Student: How does a binder grip a site where acidic side chains lie beside exposed aromatic and aliphatic ones? The target is a DUF3024 domain-containing protein from Xanthomonadaceae, and every change will be in a 67-residue minibinder.

Target: MTNFMRNLIHRFRNVVRPRFRIIEVEDDFPEMMESRALYVLSEDGDTWAAAMVCPCGCRTVLHLNLIADQRPCWYLNRQGGGSLTPSVWRRDNCGAHFWFRGGRVYWTPDQPHTLMRDLRLWRG

Starting binder: DEAKRQRHYVRNALILVKAGAPGDTPRLEVLADKIEALLARGEDPRAAAERLKPVFRDVMRLQYPEQ

In silico complex, binder last:
């Protein structure tokens, strides 16, 4: 694969699946949150909560617990742009169900993946 | 270390109350009242965290019931 073709593929992926920033915060999450950011609360290297604007476009904020002995609980791996395990499945509202991998949102098979959903996330 | 973890439990509960969807569960209102009462009494964060742990779990399960 040529360098030109590889760069074209990467640009397409960025249009369709925008890369999120991981933003470290102390004390509390900001009132105004960016739509392409995973906010992470930590203290002395101990990460205990994360939040993000829901990528489905419903404008609600997803609050994700990272404290291991409370349920439900997610694990944040910061390598490769960031990942969360397990998937996020918001059952009581918009029904968003996705994996966060490599700083990007991957909709699960039970979620219709559409260009419009990815374009809305890309436009912000 | 345990005291820090208990403070984080309390702060998680407070963040849920502040950031949760308005009016989507009566348990958010109960959680807010419990947190306010504990703060008003000046309770040790360790004790507050233990009292809030089941409430935090229930609130999170309302939003993410399969997680």
């Amino acid at each position: 694969m040529t360098n030109f073709m590889r760069n074209l593929i990467h640009r397409f992926r960025n249009v369709v699946r925008p890369r999120f920033r991981i933003i470290e915060v102390e004390d509390d999450f900001p009132e105004m949150m960016e739509s392409r950011a995973l906010y992470v609360l930590s203290e002395d290297g101990d990460t205990w909560a994360a939040a993000m604007v829901c990528p489905c476009g419903c404008r609600t904020v997803l609050h994700l617990n990272l404290i291991a002995d409370q349920r439900p609980c997610w694990y944040l791996n910061r390598q490769g742009g960031g990942s969360l395990t397990p998937s996020v499945w918001r059952r009581d509202n918009c029904g968003a169900h996705f994996w966060f991998r490599g700083g990007r949102v991957y909709w699960t098979p039970d979620q219709p993946h559409t260009l419009m959903r990815d374009l809305r996330l890309w436009r912000g | 270390d345990e005291a820090k973890r208990q403070r984080h439990y309390v702060r998680n509960a407070l963040i849920l109350v502040k950031a949760g969807a308005p009016g989507d569960t009566p348990r958010l209102e109960v959680l807010a009242d419990k947190i306010e009462a504990l703060l008003a009494r000046g309770e040790d964060p360790r004790a507050a965290a233990e009292r809030l742990k089941p409430v935090f779990r229930d609130v999170m399960r309302l939003q993410y019931p399969e997680q």

Tutor: It has to cover the greasy patches without stranding polar groups. Initially, the binder's first helix lies across the target's Glu43, Trp48 and Ile67, while its third helix and tail reach toward Trp74 and Arg91. All structures and binding outcomes here are computed, not measured.

Student: Does p.Lys18Arg outperform the starting design?

Tutor: No, they are predicted to perform alike. Neither side chain holds a steady target contact from this first-helix position, so the working design keeps lysine.

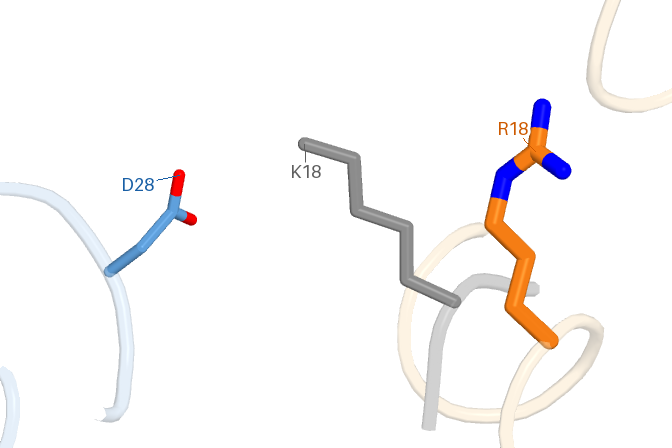
The p.Lys18Arg change near target Asp28, with old side chains gray, new ones orange and target residues blue. Throughout, dashed lines are the polar contacts of just the one model drawn; a bond that most other predictions lack is treated as absent in the text.

Student: How would you label p.Arg5Glu + p.Tyr9Glu + p.Arg57Gln?

Tutor: Detrimental, by prediction, with no reliable pose. Binder Arg5 pairs with target Asp69, Tyr9 rests on target Ile67 and Gln70, and Arg57 only grazes target Arg71. Two new carboxylates near Asp69 could be repelled, though no change is tested alone.

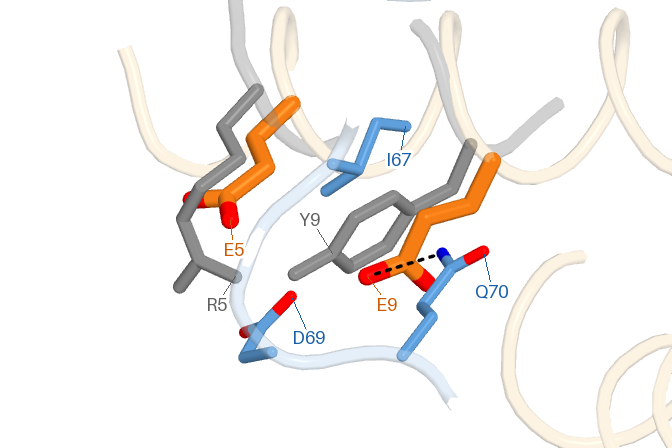
The p.Arg5Glu and p.Tyr9Glu changes beside target Ile67, Asp69 and Gln70.

Student: What would you anticipate from p.His8Trp + p.Arg11Asn + p.Tyr64Phe?

Tutor: A predicted decline, with uncertain placement. The original binder residues all make polar contacts: His8 with target Glu43, Arg11 with Asp27 and Glu43, and the tail's Tyr64 with the backbone of target His63. Losing any of these might matter.

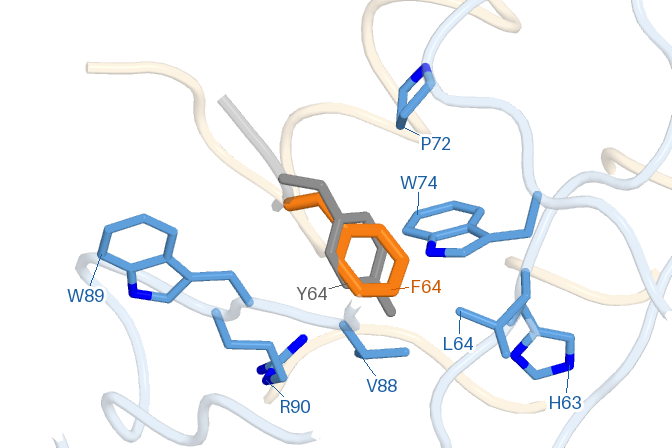
The p.Tyr64Phe change among target His63, Leu64, Trp74 and Arg90.

Student: Does p.His8Arg alone weaken binding?

Tutor: In the model it does, and no convincing pose emerges. Histidine hydrogen-bonds to target Glu43 while lying against Trp48. Arginine might seem suited to an acidic neighbor, but the compact ring probably fits better.

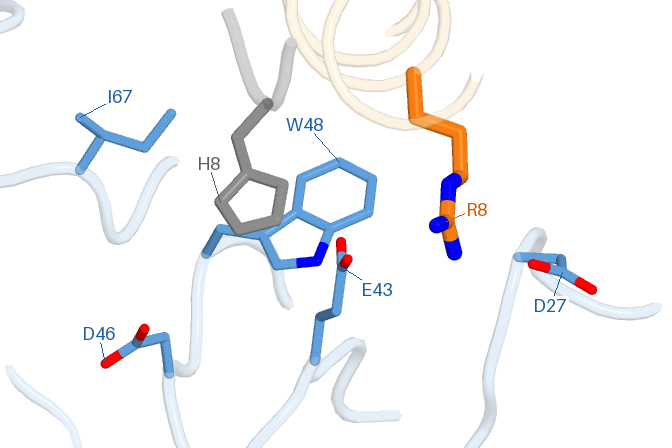
The p.His8Arg change laid onto the earlier pose, near target Glu43, Asp46 and Trp48.

Student: Your verdict on p.Lys4Arg + p.Asp58Glu + p.Pro65Val?

Tutor: Beneficial, as computed, so this becomes the working design. Binder Arg4 keeps the salt bridge to target Asp46, and position 58 stays out of contact. In the tail, proline only leans on target Arg91, whereas valine also packs against Trp89 and hydrogen-bonds to it, backbone to backbone. That may help, though the credit could be shared.

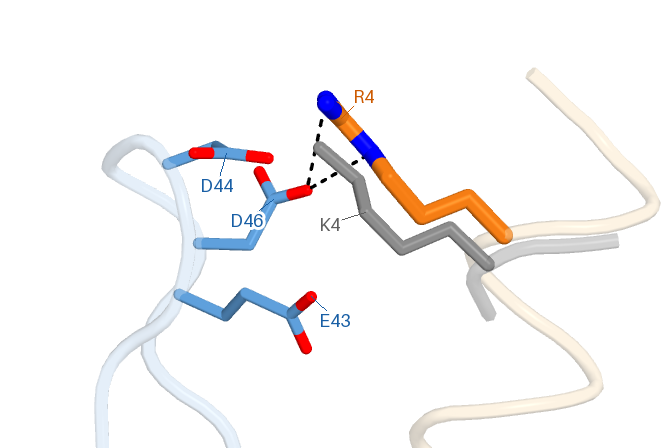
The p.Lys4Arg change beside target Glu43, Asp44 and Asp46.

Student: Should p.Arg61Glu go into affinity maturation?

Tutor: It is optional, since predicted binding holds level, and arginine stays. This third-helix residue keeps its backbone hydrogen bond to target Arg91, which may explain why reversing the charge is tolerated.

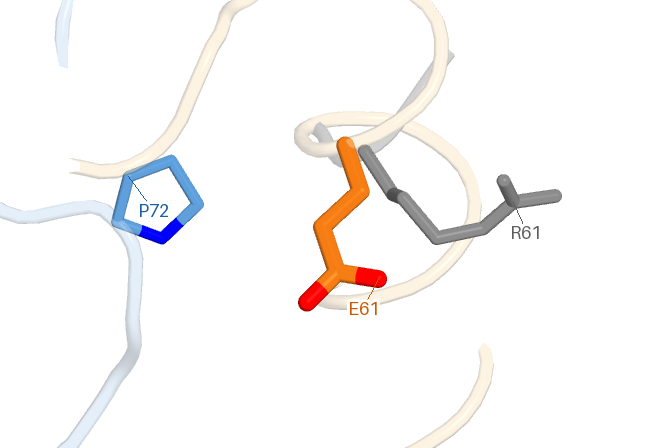
The p.Arg61Glu change near target Pro72.

Student: Does p.Leu14Ala + p.Ala48Phe + p.Glu58Asp + p.Val65Pro beat the working design?

Tutor: No, it is predicted to underperform. Binder positions 14, 48 and 58 have no lasting target contact, but position 65 loses its packing and backbone bond with target Trp89. Proline lacks an amide hydrogen and restricts the backbone, making it a suspect, though the other changes could disturb the fold.

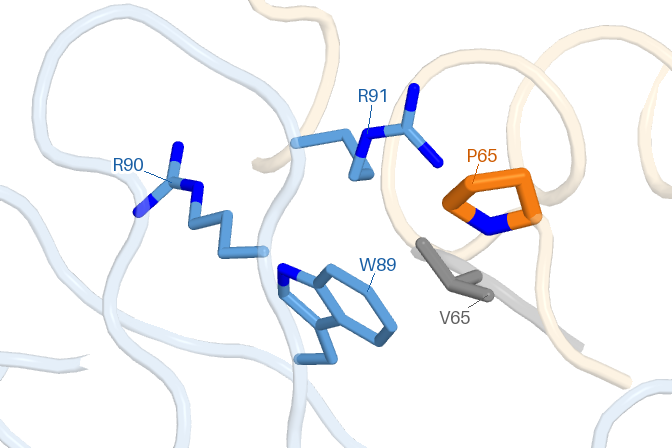
The p.Val65Pro change beside target Trp89, Arg90 and Arg91.

Student: Is p.Tyr64Arg beneficial, detrimental or neutral?

Tutor: Detrimental in the model. Tyrosine nestles among target Leu64, Trp74, Val88 and Arg90 and bonds to the His63 backbone. Arginine merely brushes the target's 89–92 loop, and the binder shifts. This largely hydrophobic hollow apparently prefers a ring to a flexible cation.

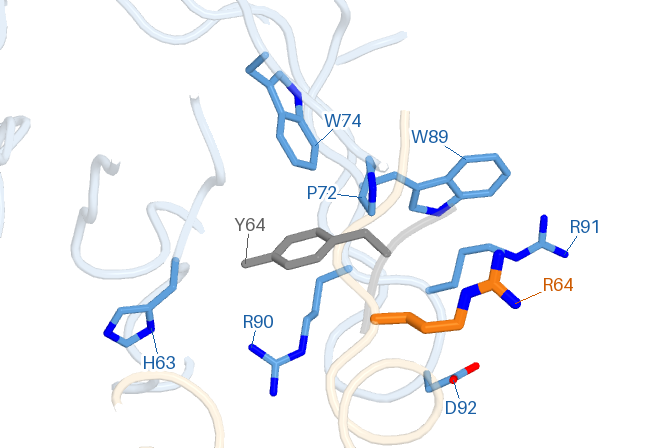
The p.Tyr64Arg change near target His63, Trp74 and Arg90.

Student: What do you expect from p.Leu14Tyr + p.Pro45Ala + p.Arg51Glu + p.Arg61Gln?

Tutor: A predicted improvement, and all four are carried forward. The first three positions stay off the interface, and Gln61 retains the backbone bond to target Arg91. Elsewhere, binder Lys18 gains a salt bridge to target Asp28, while Arg11 loses one to Glu43. The changed residues' own contacts don't explain the gain.

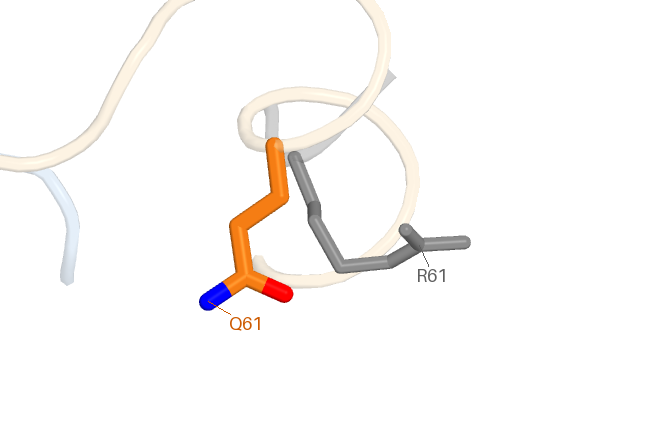
The p.Arg61Gln change, with no target residue close enough to draw.

Student: Would p.Phe56Asp weaken binding?

Tutor: Yes, the predicted loss is large, and the pose becomes unreliable. From the third helix, phenylalanine packs against target Asn65 and Gln70. Aspartate probably removes that broad surface and puts a charge in a partly buried spot.

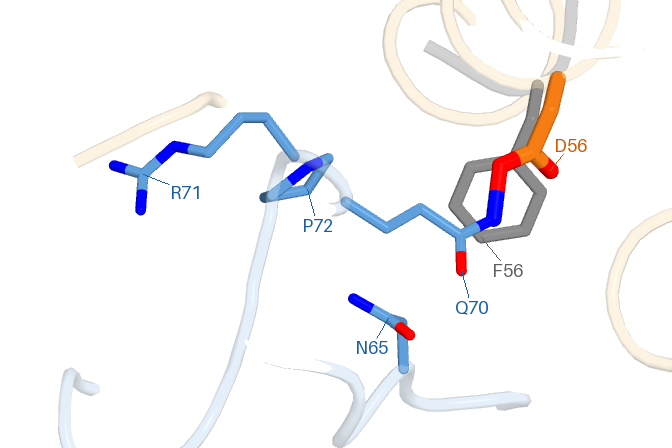
The p.Phe56Asp change near target Asn65, Gln70, Arg71 and Pro72.

Student: How do you judge p.Arg4Lys + p.Gln63Leu + p.Val65Pro?

Tutor: Strongly detrimental, by prediction. Binder Lys4 still pairs with target Asp46 and adds Asp44, while Leu63 keeps its backbone bond to target Arg91 and touches Arg90. Proline again loses Trp89, and binder Gln61 lets go of Arg91. A loosened tail is a plausible cause, though unproven.

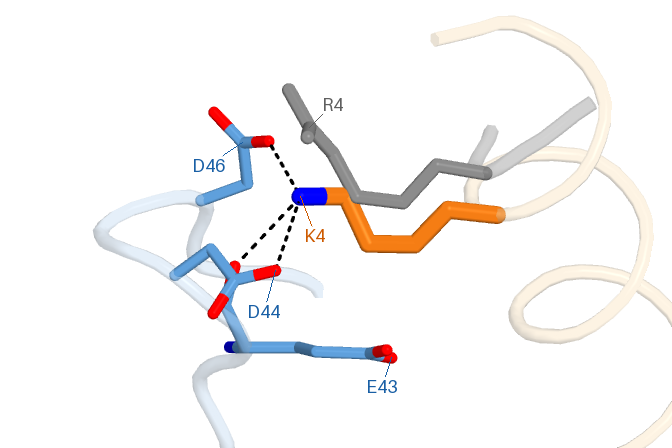
The p.Arg4Lys change among target Glu43, Asp44 and Asp46.

Student: Does p.Tyr9Asn + p.Met60Gln + p.Glu66Leu belong in affinity maturation?

Tutor: No, it is predicted to undermine binding badly. Binder Asn9 gains a hydrogen bond to target Asp69 but loses Gln70. Gln60 keeps target Pro72 but misses Trp74, which methionine covers, and Leu66 gives up a salt bridge to target Arg71. The new bond apparently cannot repay the lost packing and charge pairing.

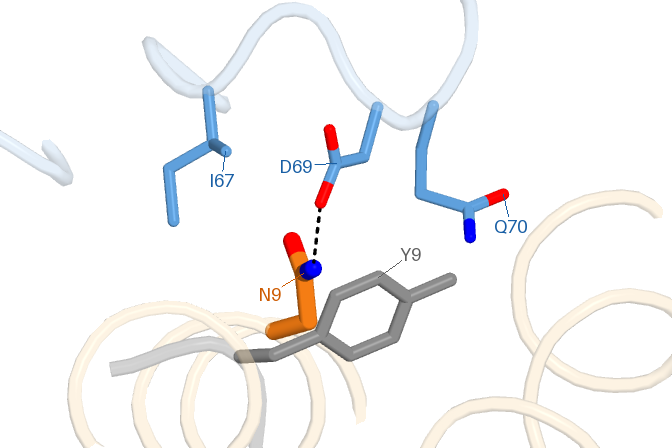
The p.Tyr9Asn change beside target Ile67, Asp69 and Gln70.

Student: Does p.Pro26Asp outperform the working design?

Tutor: Yes, by a wide predicted margin, and it is adopted. Neither residue makes steady target contact from this second-helix position. Elsewhere, binder Arg11 regains its salt bridge to target Glu43 and Lys53 forms one with Asp69, while contacts with target His63 thin out. Replacing proline may let the helices settle differently, but that is inference.

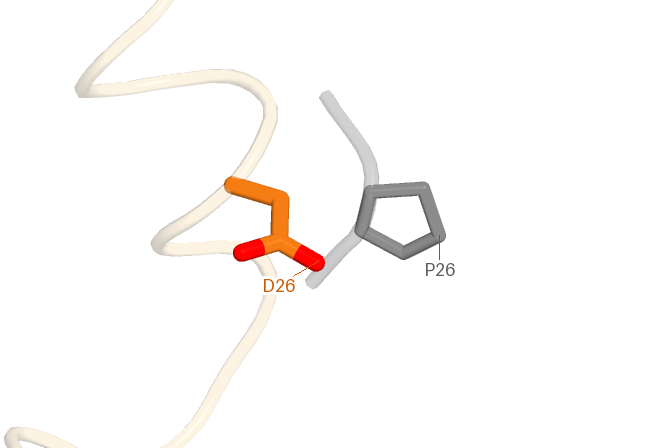
The p.Pro26Asp change, with the old binder laid onto the new pose and no target residue close enough to draw.

Student: Which label fits p.Leu16His + p.Lys53Asn + p.Gln63Tyr + p.Tyr64Leu?

Tutor: Detrimental, severely so in the model, with no trustworthy pose. Binder Leu16 hardly reaches target His63, and Gln63 binds through its backbone. The likelier costs are Lys53's salt bridge to target Asp69 and Tyr64's ring against Trp74.

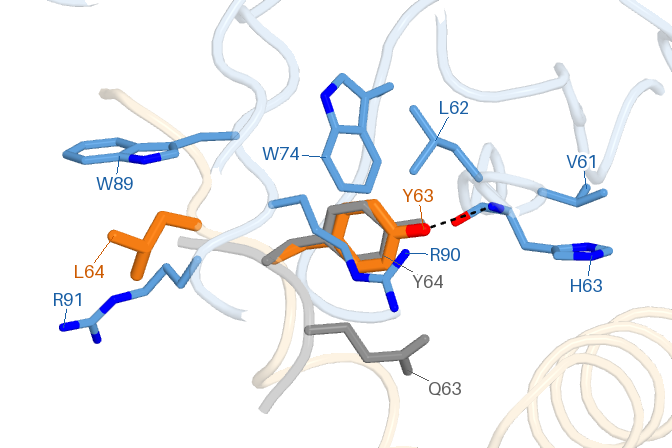
The p.Tyr64Leu and p.Gln63Tyr changes near target His63, Trp74, Arg90 and Arg91.

Student: What would you anticipate from p.Arg7Lys + p.Tyr9Glu + p.Lys18Pro + p.Gln61Ser?

Tutor: A steep predicted decline, with placement in doubt. In the working design, binder Arg7 pairs with target Glu43, Tyr9 bonds to Asp69, Lys18 pairs with Asp28, and Gln61's backbone bonds to Arg91. Glutamate may repel Asp69, and proline may distort the first helix while removing a salt bridge.

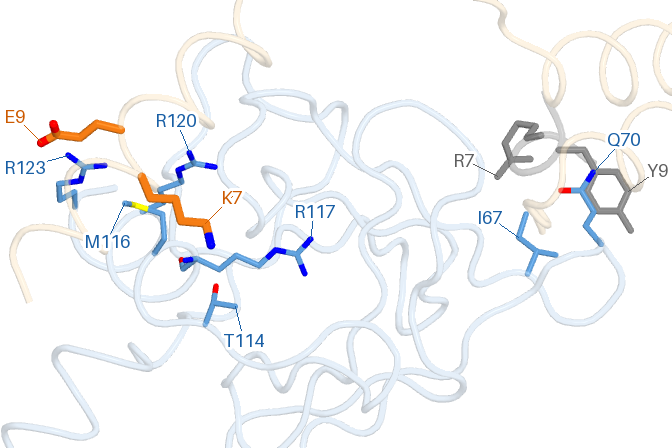
The p.Tyr9Glu and p.Arg7Lys changes laid onto the earlier pose, with target residues including Ile67 and Gln70.

Student: Does p.Arg7Met + p.His8Thr + p.Lys18Leu + p.Glu66Arg weaken binding?

Tutor: Yes, sharply, according to the prediction, which settles on no dependable pose. The binder gives up the side chains that form salt bridges to target Glu43, Asp28 and Arg71, along with His8's ring on Trp48. Arg66 could also repel Arg71. Their separate costs are unknown.

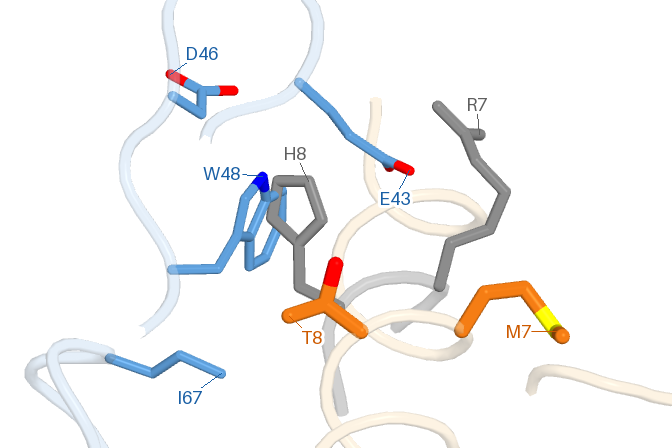
The p.His8Thr and p.Arg7Met changes near target Glu43, Asp46, Trp48 and Ile67.

Student: And the verdict on p.Phe56Tyr?

Tutor: Neutral, as modelled, so phenylalanine stays. Both rings pack on target Asn65 and Gln70. Set beside the aspartate result, this suggests that the ring matters and the hydroxyl adds little.

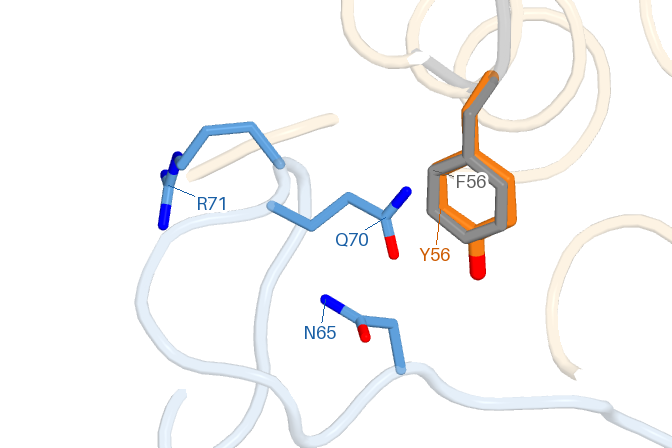
The p.Phe56Tyr change beside target Asn65, Gln70 and Arg71.

Student: Which design is best overall?

Tutor: The one carrying p.Lys4Arg + p.Leu14Tyr + p.Pro26Asp + p.Pro45Ala + p.Arg51Glu + p.Asp58Glu + p.Arg61Gln + p.Pro65Val. It has a confidently modelled interface and is predicted to bind far better than the starting design.

Final binder: DEARRQRHYVRNAYILVKAGAPGDTDRLEVLADKIEALLARGEDARAAAEELKPVFREVMQLQYVEQ

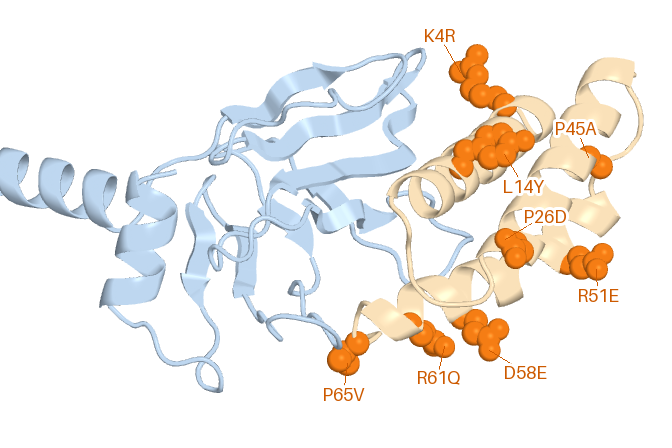
The final complex, with the target pale blue, the binder pale orange and side chains differing from the start as orange spheres.

Student: So what does this target want from a binder?

Tutor: The predictions favor positive residues at binder positions 4, 5, 7, 11, 18 and 53, facing target Asp28, Glu43, Asp44, Asp46 and Asp69, with glutamate at 66 opposite Arg71. Binder His8, Asn12 and Ile15 cover target Trp48, Tyr9 covers Ile67, and Met60 covers Trp74. Most of that rests on contacts or grouped changes.

Single changes support histidine at binder position 8, an aromatic ring at 56, tyrosine at 64, and aspartate over proline at 26, outside the interface. Valine at 65 appears to suit backbone pairing with target Trp89, while 61 tolerates varied side chains. The predictions argue against acids facing target Asp69, proline at binder position 65, and charged replacements for the rings at 8, 56 and 64.